# A nanobody against a helical face of a Streptomyces aminotransferase-fold enzyme

The starting design is a 121-residue nanobody that sits against a mostly helical patch of its target, a pyridoxal phosphate-dependent Streptomyces enzyme with the class III aminotransferase fold. All structures and outcomes here are computed predictions, and none has been measured.

Target, possibly a single domain of the enzyme: ALRAGLREITKDSPYVAEVRGAGLYVGVEIVIDRDTLEPHRALAEDVINDMRDRRILINGTGRSANILKIRPPLAFDSADVTRFLETFAEVAKNRL

Starting nanobody: QVQLQESGGGLEQPGGSLRLSCATSGVISSFRILGWYRQAPGKQRELVATFVRRTIKIYADFVEGRFTISRDNAKNTVYLQMNGLRPEDTAVYYCHARRGRAYELGAKDYWGQGTQVTVSS

Backbone model:
Amino acid sequence: ALRAGLREITKDSPYVAEVRGAGLYVGVEIVIDRDTLEPHRALAEDVINDMRDRRILINGTGRSANILKIRPPLAFDSADVTRFLETFAEVAKNRL
Amino acid sequence: QVQLQESGGGLEQPGGSLRLSCATSGVISSFRILGWYRQAPGKQRELVATFVRRTIKIYADFVEGRFTISRDNAKNTVYLQMNGLRPEDTAVYYCHARRGRAYELGAKDYWGQGTQVTVSS
């Protein structure tokens, strides 16, 4: 549900190149535009900070720190996933 | 106080269909999160399908395109159309709603009493 929800939330954003699984986490790649794939570290940081303001901690990763690293804890239940996605969708509407 | 009442469960054969309904006592468009969970005996409750931010539809991976969430704002009702039913879909299905943002103090989750769906093997 997490990866699929993140794809649905970001599907129309010009600033999201990919939502992918990466072992134990889901990565959301933030770019300046989808044609060049130039990393957008500042926008990724804005998303991270906005999520932190809403009591959710996520990390930037990747060579340019432009990939949102979202790793659910082992005890993460489906209500936690839904609340995460609700919050992420709000931040994405504002930033992405 | 929000009240949620599910209906439409029952016994079905594999490959069959059911439509679940959840009538809400509040204005349905006020719910940021509104959807369906299920719980089989001995298992944890799991998401089936939900609206987030009022309009974005999220489905669990196991749905595989077989179920569709929808709603009728005039009737204050959310639906789950379940097609291609399988024995592993057997569970109690619960309606779930939340009005406030996930991070707001005082926001409440509301749950219905559940409706049984049984798919014979």
């Amino acid at each position: 549900a997490l990866r699929a929800g993140l794809r649905e939330i970001t599907k129309d954003s010009p600033y999201v190149a990919e939502v992918r699984g990466a072992g134990l986490y889901v990565g959301v790649e933030i770019v300046i535009d989808r044609d060049t794939l130039e990393p957008h570290r500042a926008l990724a940081e804005d998303v991270i900070n906005d999520m932190r303001d809403r009591r959710i901690l996520i990390n930037g990763t990747g060579r340019s720190a432009n990939i949102l690293k979202i790793r659910p804890p082992l005890a993460f239940d489906s209500a936690d996933v839904t609340r995460f996605l609700e919050t992420f969708a709000e931040v994405a509407k504002n930033r992405l | 106080q929000v009240q949620l009442q599910e209906s439409g469960g029952g016994l079905e054969q594999p490959g069959g269909s059911l439509r679940l309904s959840c009538a809400t006592s509040g204005v349905i468009s006020s719910f940021r999160i509104l959807g369906w969970y299920r719980q089989a005996p001995g298992k944890q409750r799991e998401l089936v399908a939900t609206f987030v931010r009022r309009t974005i539809k999220i489905y669990a991976d196991f749905v595989e395109g077989r179920f569709t969430i929808s709603r009728d704002n005039a009737k204050n009702t959310v639906y789950l159309q379940m097609n291609g039913l399988r024995p592993e879909d057997t569970a109690v299905y619960y309606c779930h709603a939340r009005r406030g943002r996930a991070y707001e103090l005082g926001a409440k989750d509301y749950w219905g009493q559940g409706t049984q769906v049984t798919v014979s093997s």

Numbering runs sequentially along each chain, with no antibody scheme applied. The nanobody lies along the target helix that runs from Ser78 to Lys93. Its framework residues Tyr37, Arg45 and Leu47 meet the start of that helix. Along the middle, binder Ile33 rests on target Thr82, Arg83 and Glu86, while binder Arg32 and Asp109 form salt bridges with Glu86 and Arg83, respectively. Further on, Arg101 and Tyr103 of CDR3 engage target Glu90. CDR2 covers one flank, and its Ile58 reaches Gly5 and Glu8 on the target's first helix.

Each step makes a few swaps in the current lead, meaning the best design so far.

## The CDR loops along the main helix

Step 1 is R32Y+R101Y, and the variant's predicted grip on the target loosens sharply. In the starting design, binder Arg32 lies against target Glu86 and Arg101 against target Glu90, each making a salt bridge. Tyrosine offers bulk and a hydroxyl but no positive charge, and the variant cannot be placed reliably on the target. Lost charge pairing is the likely cause, though the swaps cannot be judged separately. The starting design remains the current lead.

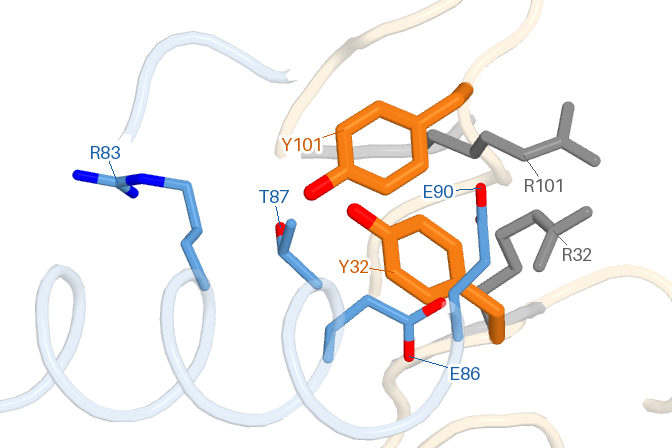
R32Y+R101Y overlaid on the earlier pose, with old side chains gray, new ones orange, and target Arg83, Glu86, Thr87 and Glu90 blue. Throughout, dashed lines are the polar contacts of just the one model drawn; the discussion ignores those that don't recur across predictions.

Following Y59L+A102L+Y103L in step 2, computed affinity decreases relative to the current lead. Binder Tyr59 only grazes target Ala1 and Ala4, and Ala102 rests on target Arg83. Tyr103 does more, lying across target Arg54, Thr87 and Glu90 and hydrogen bonding to that glutamate. Leucine has neither its ring nor its hydroxyl, which makes Y103L a natural suspect, but there is no dependable model of the new complex to check. The swaps are dropped.

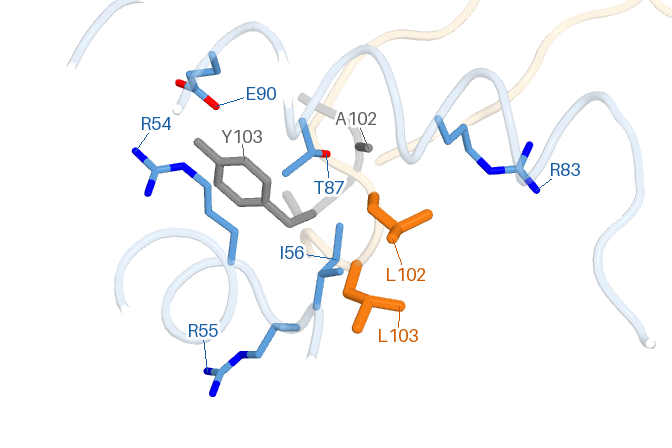
A102L+Y103L beside target Arg54, Arg83, Thr87 and Glu90.

Once step 3 puts I56T+I58F+A102G in the sequence, affinity is expected to be much lower. In the current lead, binder Ile58 fits against target Gly5 and Glu8, Ile56 brushes Glu8 and Ala89, and Ala102 touches Arg83. A phenyl ring may be too bulky at 58, and glycine removes a methyl group while making CDR3 more flexible. These remain guesses, since the variant has no clear binding mode, and none of it is kept.

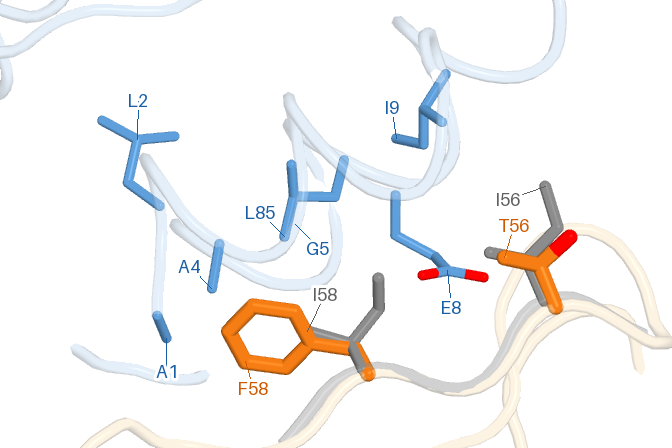
I56T+I58F overlaid on the earlier pose, near target Gly5, Glu8, Ile9 and Leu85.

Introduced in step 4, I33L+Y59G produces a large predicted loss in binding. Binder Ile33 sits centrally, on target Thr82, Arg83 and Glu86, whereas Tyr59 is peripheral. Leucine shifts the side chain's branch point, and glycine could weaken the strand carrying position 59. With the variant's placement uncertain, either might be responsible, and the current lead stands.

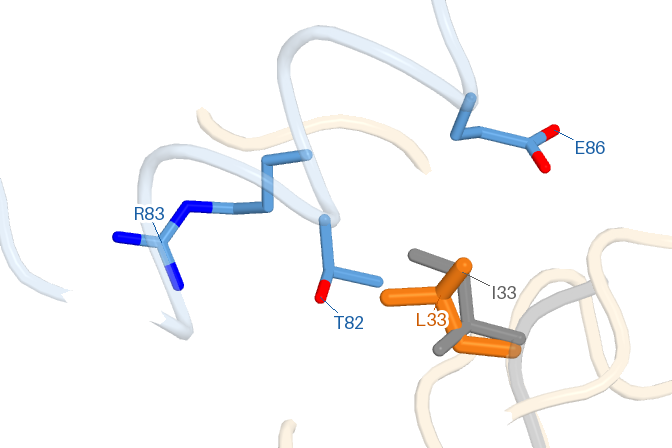
I33L overlaid on the earlier pose, against target Thr82, Arg83 and Glu86.

## The surface from Glu86 to Lys93

Step 5 is R53L+T55D, and the modelled grip tightens. Binder Arg53 lies on target Ala89, Glu90 and Lys93, which puts its positive charge close to that of the lysine. Leu53 covers the same residues without the charge, although the backbone hydrogen bond to target Glu86 drops out. Position 55 makes no lasting contact as threonine or aspartate. Relief of repulsion is a plausible explanation, but an indirect contribution from Asp55 is possible. Both swaps enter the current lead.

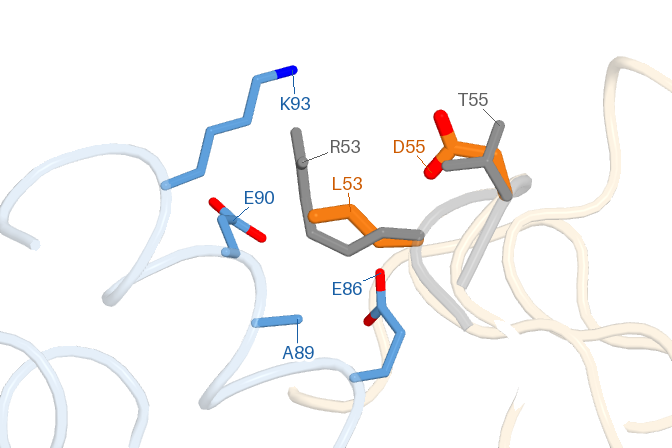
R53L+T55D with target Glu86, Ala89, Glu90 and Lys93.

After I33H+Y103N in step 6, predicted affinity falls steeply. Histidine puts a polar ring where binder Ile33 fits against target Thr82, Arg83 and Glu86. Asparagine is probably too short to span target Arg54, Thr87 and Glu90 as Tyr103 does. No trustworthy arrangement of the complex emerges, so the blame cannot be divided, and both swaps are discarded.

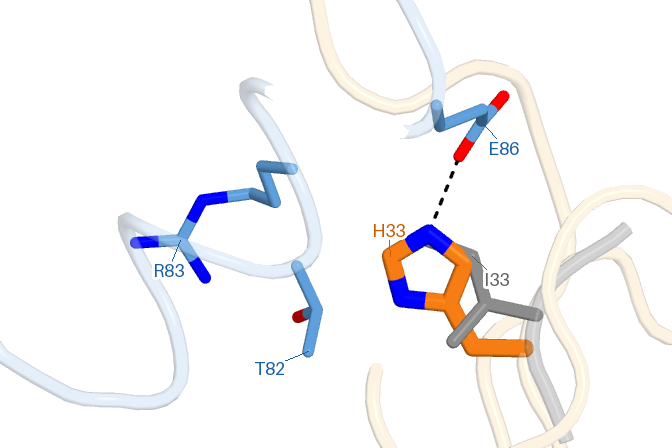
I33H among target Thr82, Arg83 and Glu86.

With R32K+Y103F in place at step 7, computed affinity is far lower. In the current lead, binder Arg32 pairs with both Glu86 and Glu90 of the target, something its broad guanidinium group should manage better than a lysine amine. Phenylalanine retains the ring of Tyr103 but lacks the hydroxyl that bonds to Glu90. The variant finds no convincing seat and is dropped. Both swaps are conservative, which suggests that exact polar geometry matters at one or both positions.

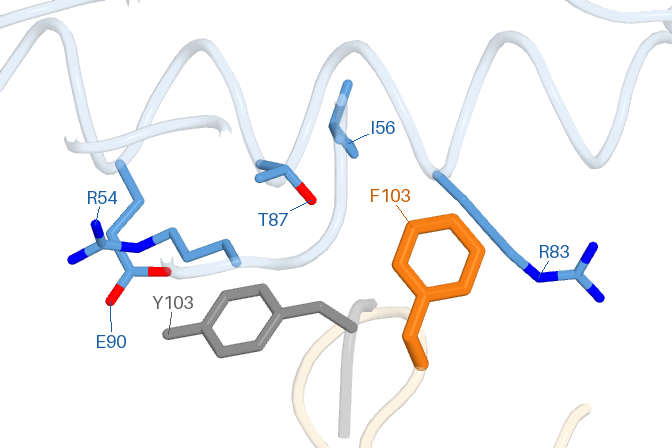
Y103F near target Arg54, Thr87 and Glu90.

In step 8, V52Q+L53V+I56V brings a large loss in predicted binding. Beforehand, binder Val52 touches target Glu86, Leu53 covers Ala89, Glu90 and Lys93, and Ile56 now leans on Ile9. Glutamine is longer and more polar than valine, and the other swaps shorten their side chains. Together they may spoil the fit of CDR2, though the new complex is too uncertain to show how. The current lead is unchanged.

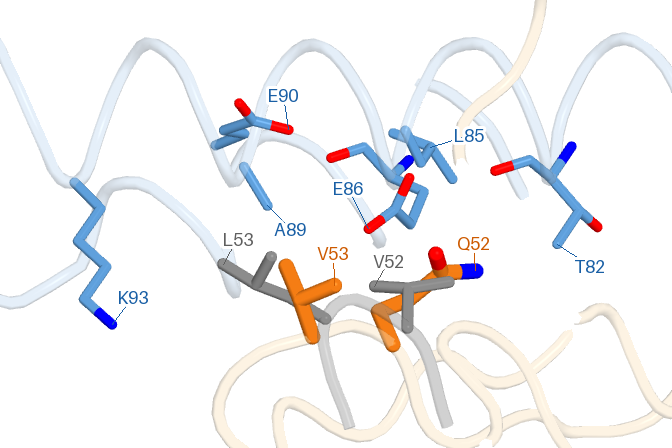
V52Q+L53V overlaid on the earlier pose, by target Glu86, Ala89, Glu90 and Lys93.

## CDR3 beside target Arg83 and Arg55

Step 9 is A102E+L105N, and the predicted grip neither tightens nor loosens appreciably. Binder Glu102 still lies on target Arg83 and adds a salt bridge to it, but loses the backbone hydrogen bond that Ala102 makes to Glu86. Asn105 gives up the contact of Leu105 with target Arg55, while binder Leu53 gains a backbone bond to Glu86. Gains and losses may simply cancel, and the swaps are not carried forward.

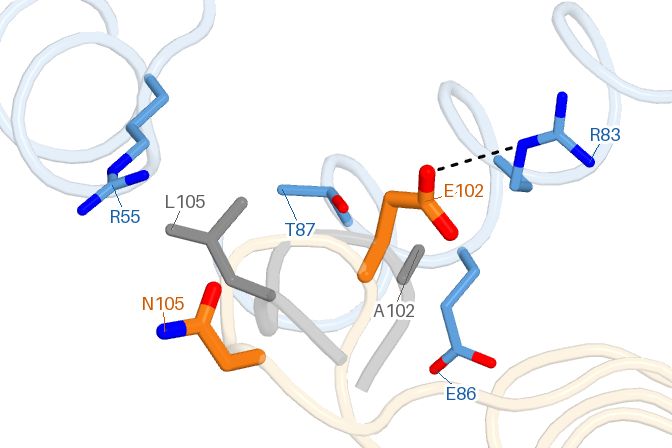
A102E+L105N with target Arg55, Arg83, Glu86 and Thr87.

Following R98L+L105A in step 10, modelled affinity increases. Binder Arg98 holds a positive charge close to target Arg83, whereas Leu98 is neutral and only skims it. Shortening Leu105 to alanine leaves just a light touch on target Arg55. Since neither swap adds much packing, removal of the repulsion is the more persuasive reading, although R98L is not tested alone. This variant becomes the current lead.

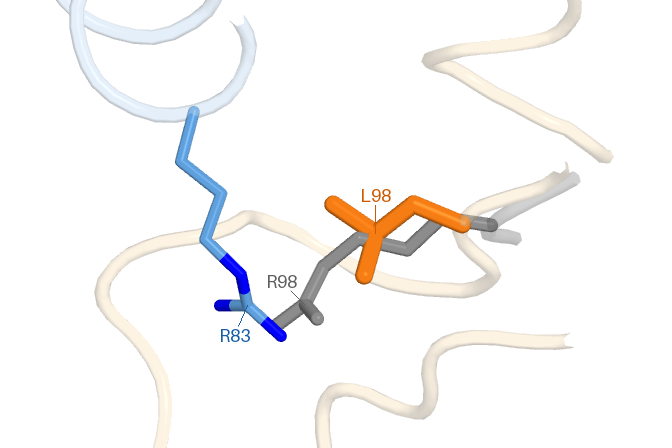
R98L next to target Arg83.

Once R54G+A102G is made in step 11, expected affinity is lower. The binder's own Arg54 has no persistent target contact, and neither does the glycine replacing it. Gly102 keeps the backbone hydrogen bond that Ala102 now makes to target Arg83 but loses the packing there, even as binder Leu98 settles closer to that arginine. The missing methyl group, or extra flexibility in either loop, could account for the decline. Neither glycine is kept.

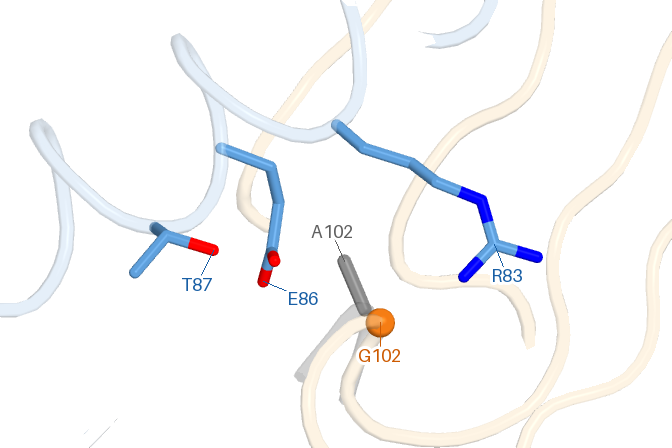
A102G beside target Arg83, Glu86 and Thr87.

## CDR2 and CDR3 on either side of the helix

Introduced at step 12, V52S+R101K produces a predicted loss in binding. Binder Ser52 trades valine's packing on target Glu86 for a hydrogen bond, and Lys101 fails to hold the salt bridge that Arg101 makes with target Glu90. Binder Leu53 and Ala102 both pick up contact with Glu86, apparently without making up the difference. Positive charge alone seems insufficient to secure the contact at 101, and the current lead stays.

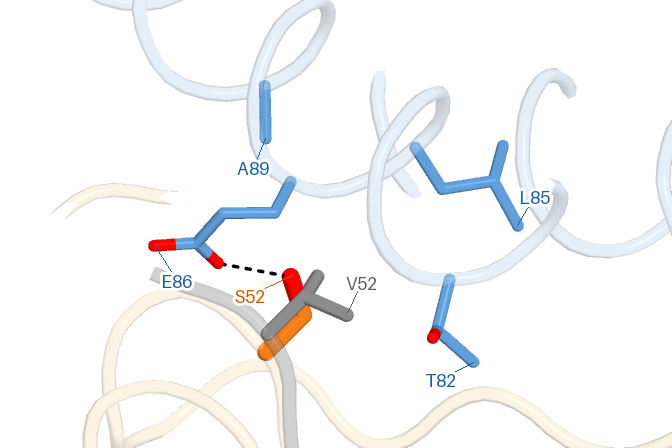
V52S with target Thr82, Leu85, Glu86 and Ala89.

Step 13 is I58M+A102N, and the computed grip loosens. Binder Ile58 now rests on target Gly5 and Leu85, and methionine adds Ile9. Asn102 still packs and bonds with target Arg83, and adds hydrogen bonds to Glu86 and Thr87. In the framework, Tyr37 loses a hydrogen bond to target Ser78 as Leu47 gains one. The contacts do not explain the decline, and the variant is set aside.

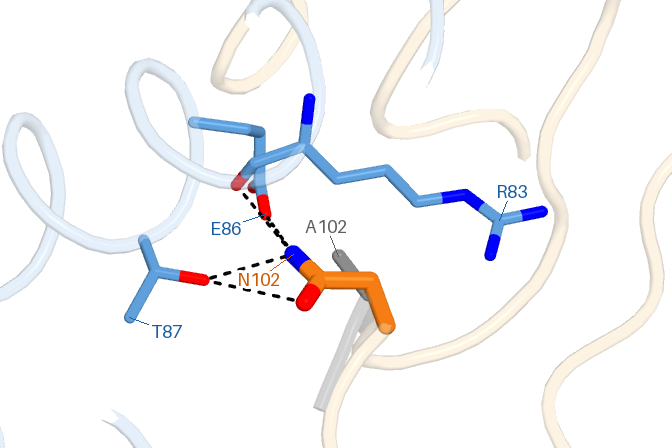
A102N among target Arg83, Glu86 and Thr87.

After R32I+I58S+L98N in step 14, predicted affinity drops a long way. Isoleucine cannot replace the salt bridges from binder Arg32 to target Glu86 and Glu90. Serine offers little of the nonpolar surface that Ile58 presents to target Gly5 and Leu85, while Leu98 has only a glancing contact with Arg83 to lose. The swaps at 32 and 58 therefore look costlier, but the variant cannot be positioned with confidence. Nothing is carried forward.

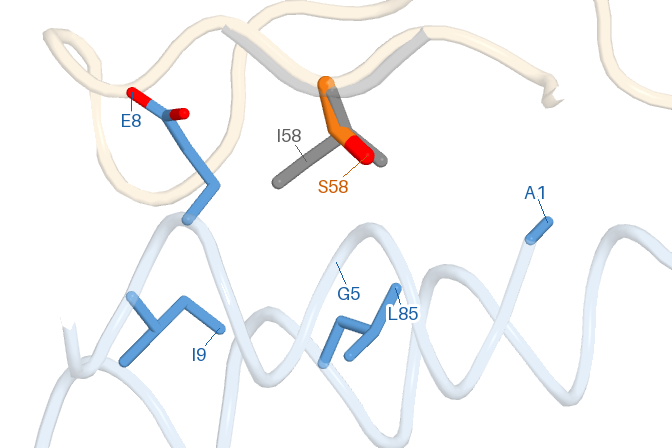
I58S overlaid on the earlier pose, near target Gly5, Glu8, Ile9 and Leu85.

With L53M+A102I in the sequence at step 15, modelled affinity is lower. Binder Met53 gains packing and a backbone hydrogen bond at target Glu86 but lets go of Lys93. Ile102 touches target Arg83 and Glu86 but loses the backbone bond to Arg83. Bonding to target Ser78 again passes from binder Tyr37 to Leu47, hinting that the nanobody shifts slightly to accommodate the swaps. The current lead is retained.

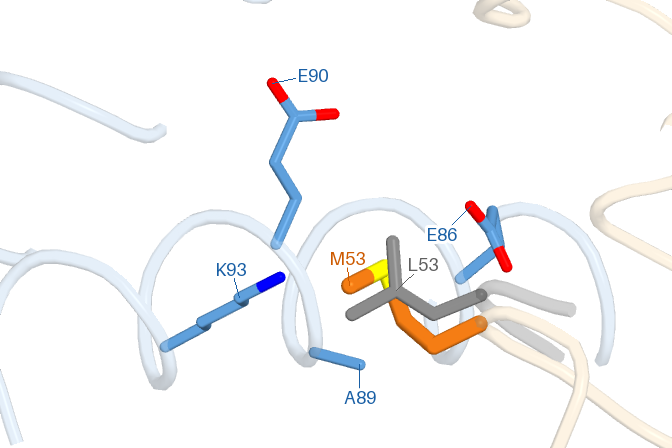
L53M against target Glu86, Ala89, Glu90 and Lys93.

## CDR1 and the edges of the site

In step 16, I33L+L53T costs the design predicted binding. Binder Leu33 keeps target Thr82 and Glu86 but loses Arg83, and Thr53 only grazes Ala89 where leucine covers Ala89, Glu90 and Lys93. The same exchange at Ser78 recurs, binder Leu47 meets target Thr82, and Ala102 gains a backbone bond to Glu86. Thinner coverage of the helix probably outweighs these additions, and both swaps are dropped.

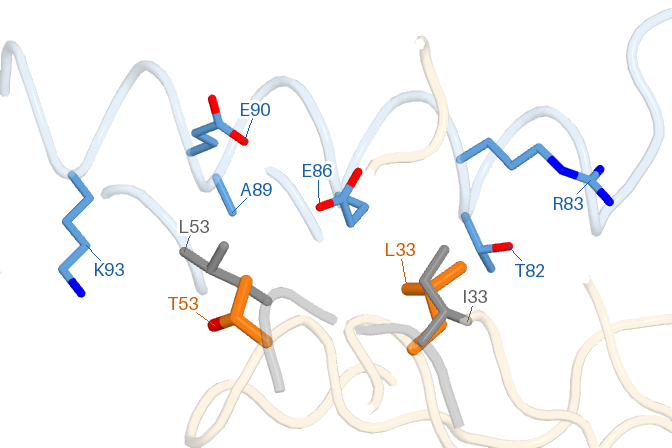
I33L+L53T along target Thr82, Arg83, Glu86, Ala89, Glu90 and Lys93.

Step 17 is F31L+R99K+A105E, and the predicted grip tightens. Binder positions 31 and 99 make no sustained target contact before or after. Glu105 forms a salt bridge with target Arg55, which alanine hardly reaches. Binder Leu98 also closes onto target Arg83, and Ala102 onto Glu86. The new charge pair is the most visible explanation, although the other swaps may help by adjusting the loops. All three are kept.

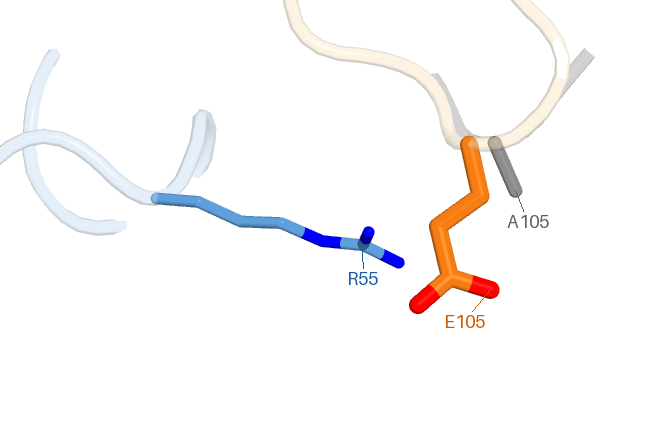
A105E beside target Arg55.

## The whole interface

The best design overall carries F31L+R53L+T55D+R98L+R99K+L105E relative to the start. It is predicted to bind far better than the starting nanobody, with moderate confidence in the modelled interface.

Final nanobody: QVQLQESGGGLEQPGGSLRLSCATSGVISSLRILGWYRQAPGKQRELVATFVLRDIKIYADFVEGRFTISRDNAKNTVYLQMNGLRPEDTAVYYCHALKGRAYEEGAKDYWGQGTQVTVSS

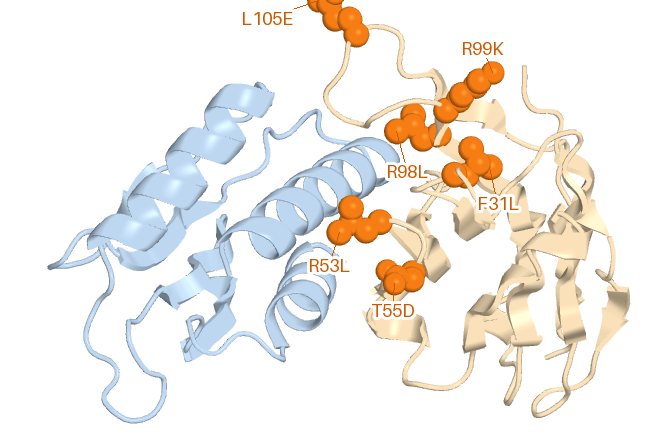
The final complex, with the target pale blue, the binder pale orange, and side chains that differ from the start as orange spheres.

The predictions favor a binder that matches this target's charges locally. Target Glu86 and Glu90 are met by arginines at binder positions 32 and 101, with Tyr103 supplying a ring and a hydrogen bond. Target Arg83 and Arg55 are met by acidic side chains, Asp109 and Glu105. Beside target Lys93 and Arg83, the favored designs carry leucine in place of arginine at 53 and 98.

Around those charges, the predictions favor compact nonpolar side chains on the binder: Ile33 and Val52 on the main helix, Ile58 against the first helix, and Ala102 beside target Arg83. Framework Tyr37 and Arg45 hold target Ser78, though neither is varied here.

Because every step combines swaps, the warnings about single positions are inferences. The predictions argue against placing positive charge next to the target's basic residues, shortening Leu53, and replacing Arg32, Arg101 or Tyr103, even with close relatives. They also give no reason to enlarge a well-seated side chain merely to add contacts.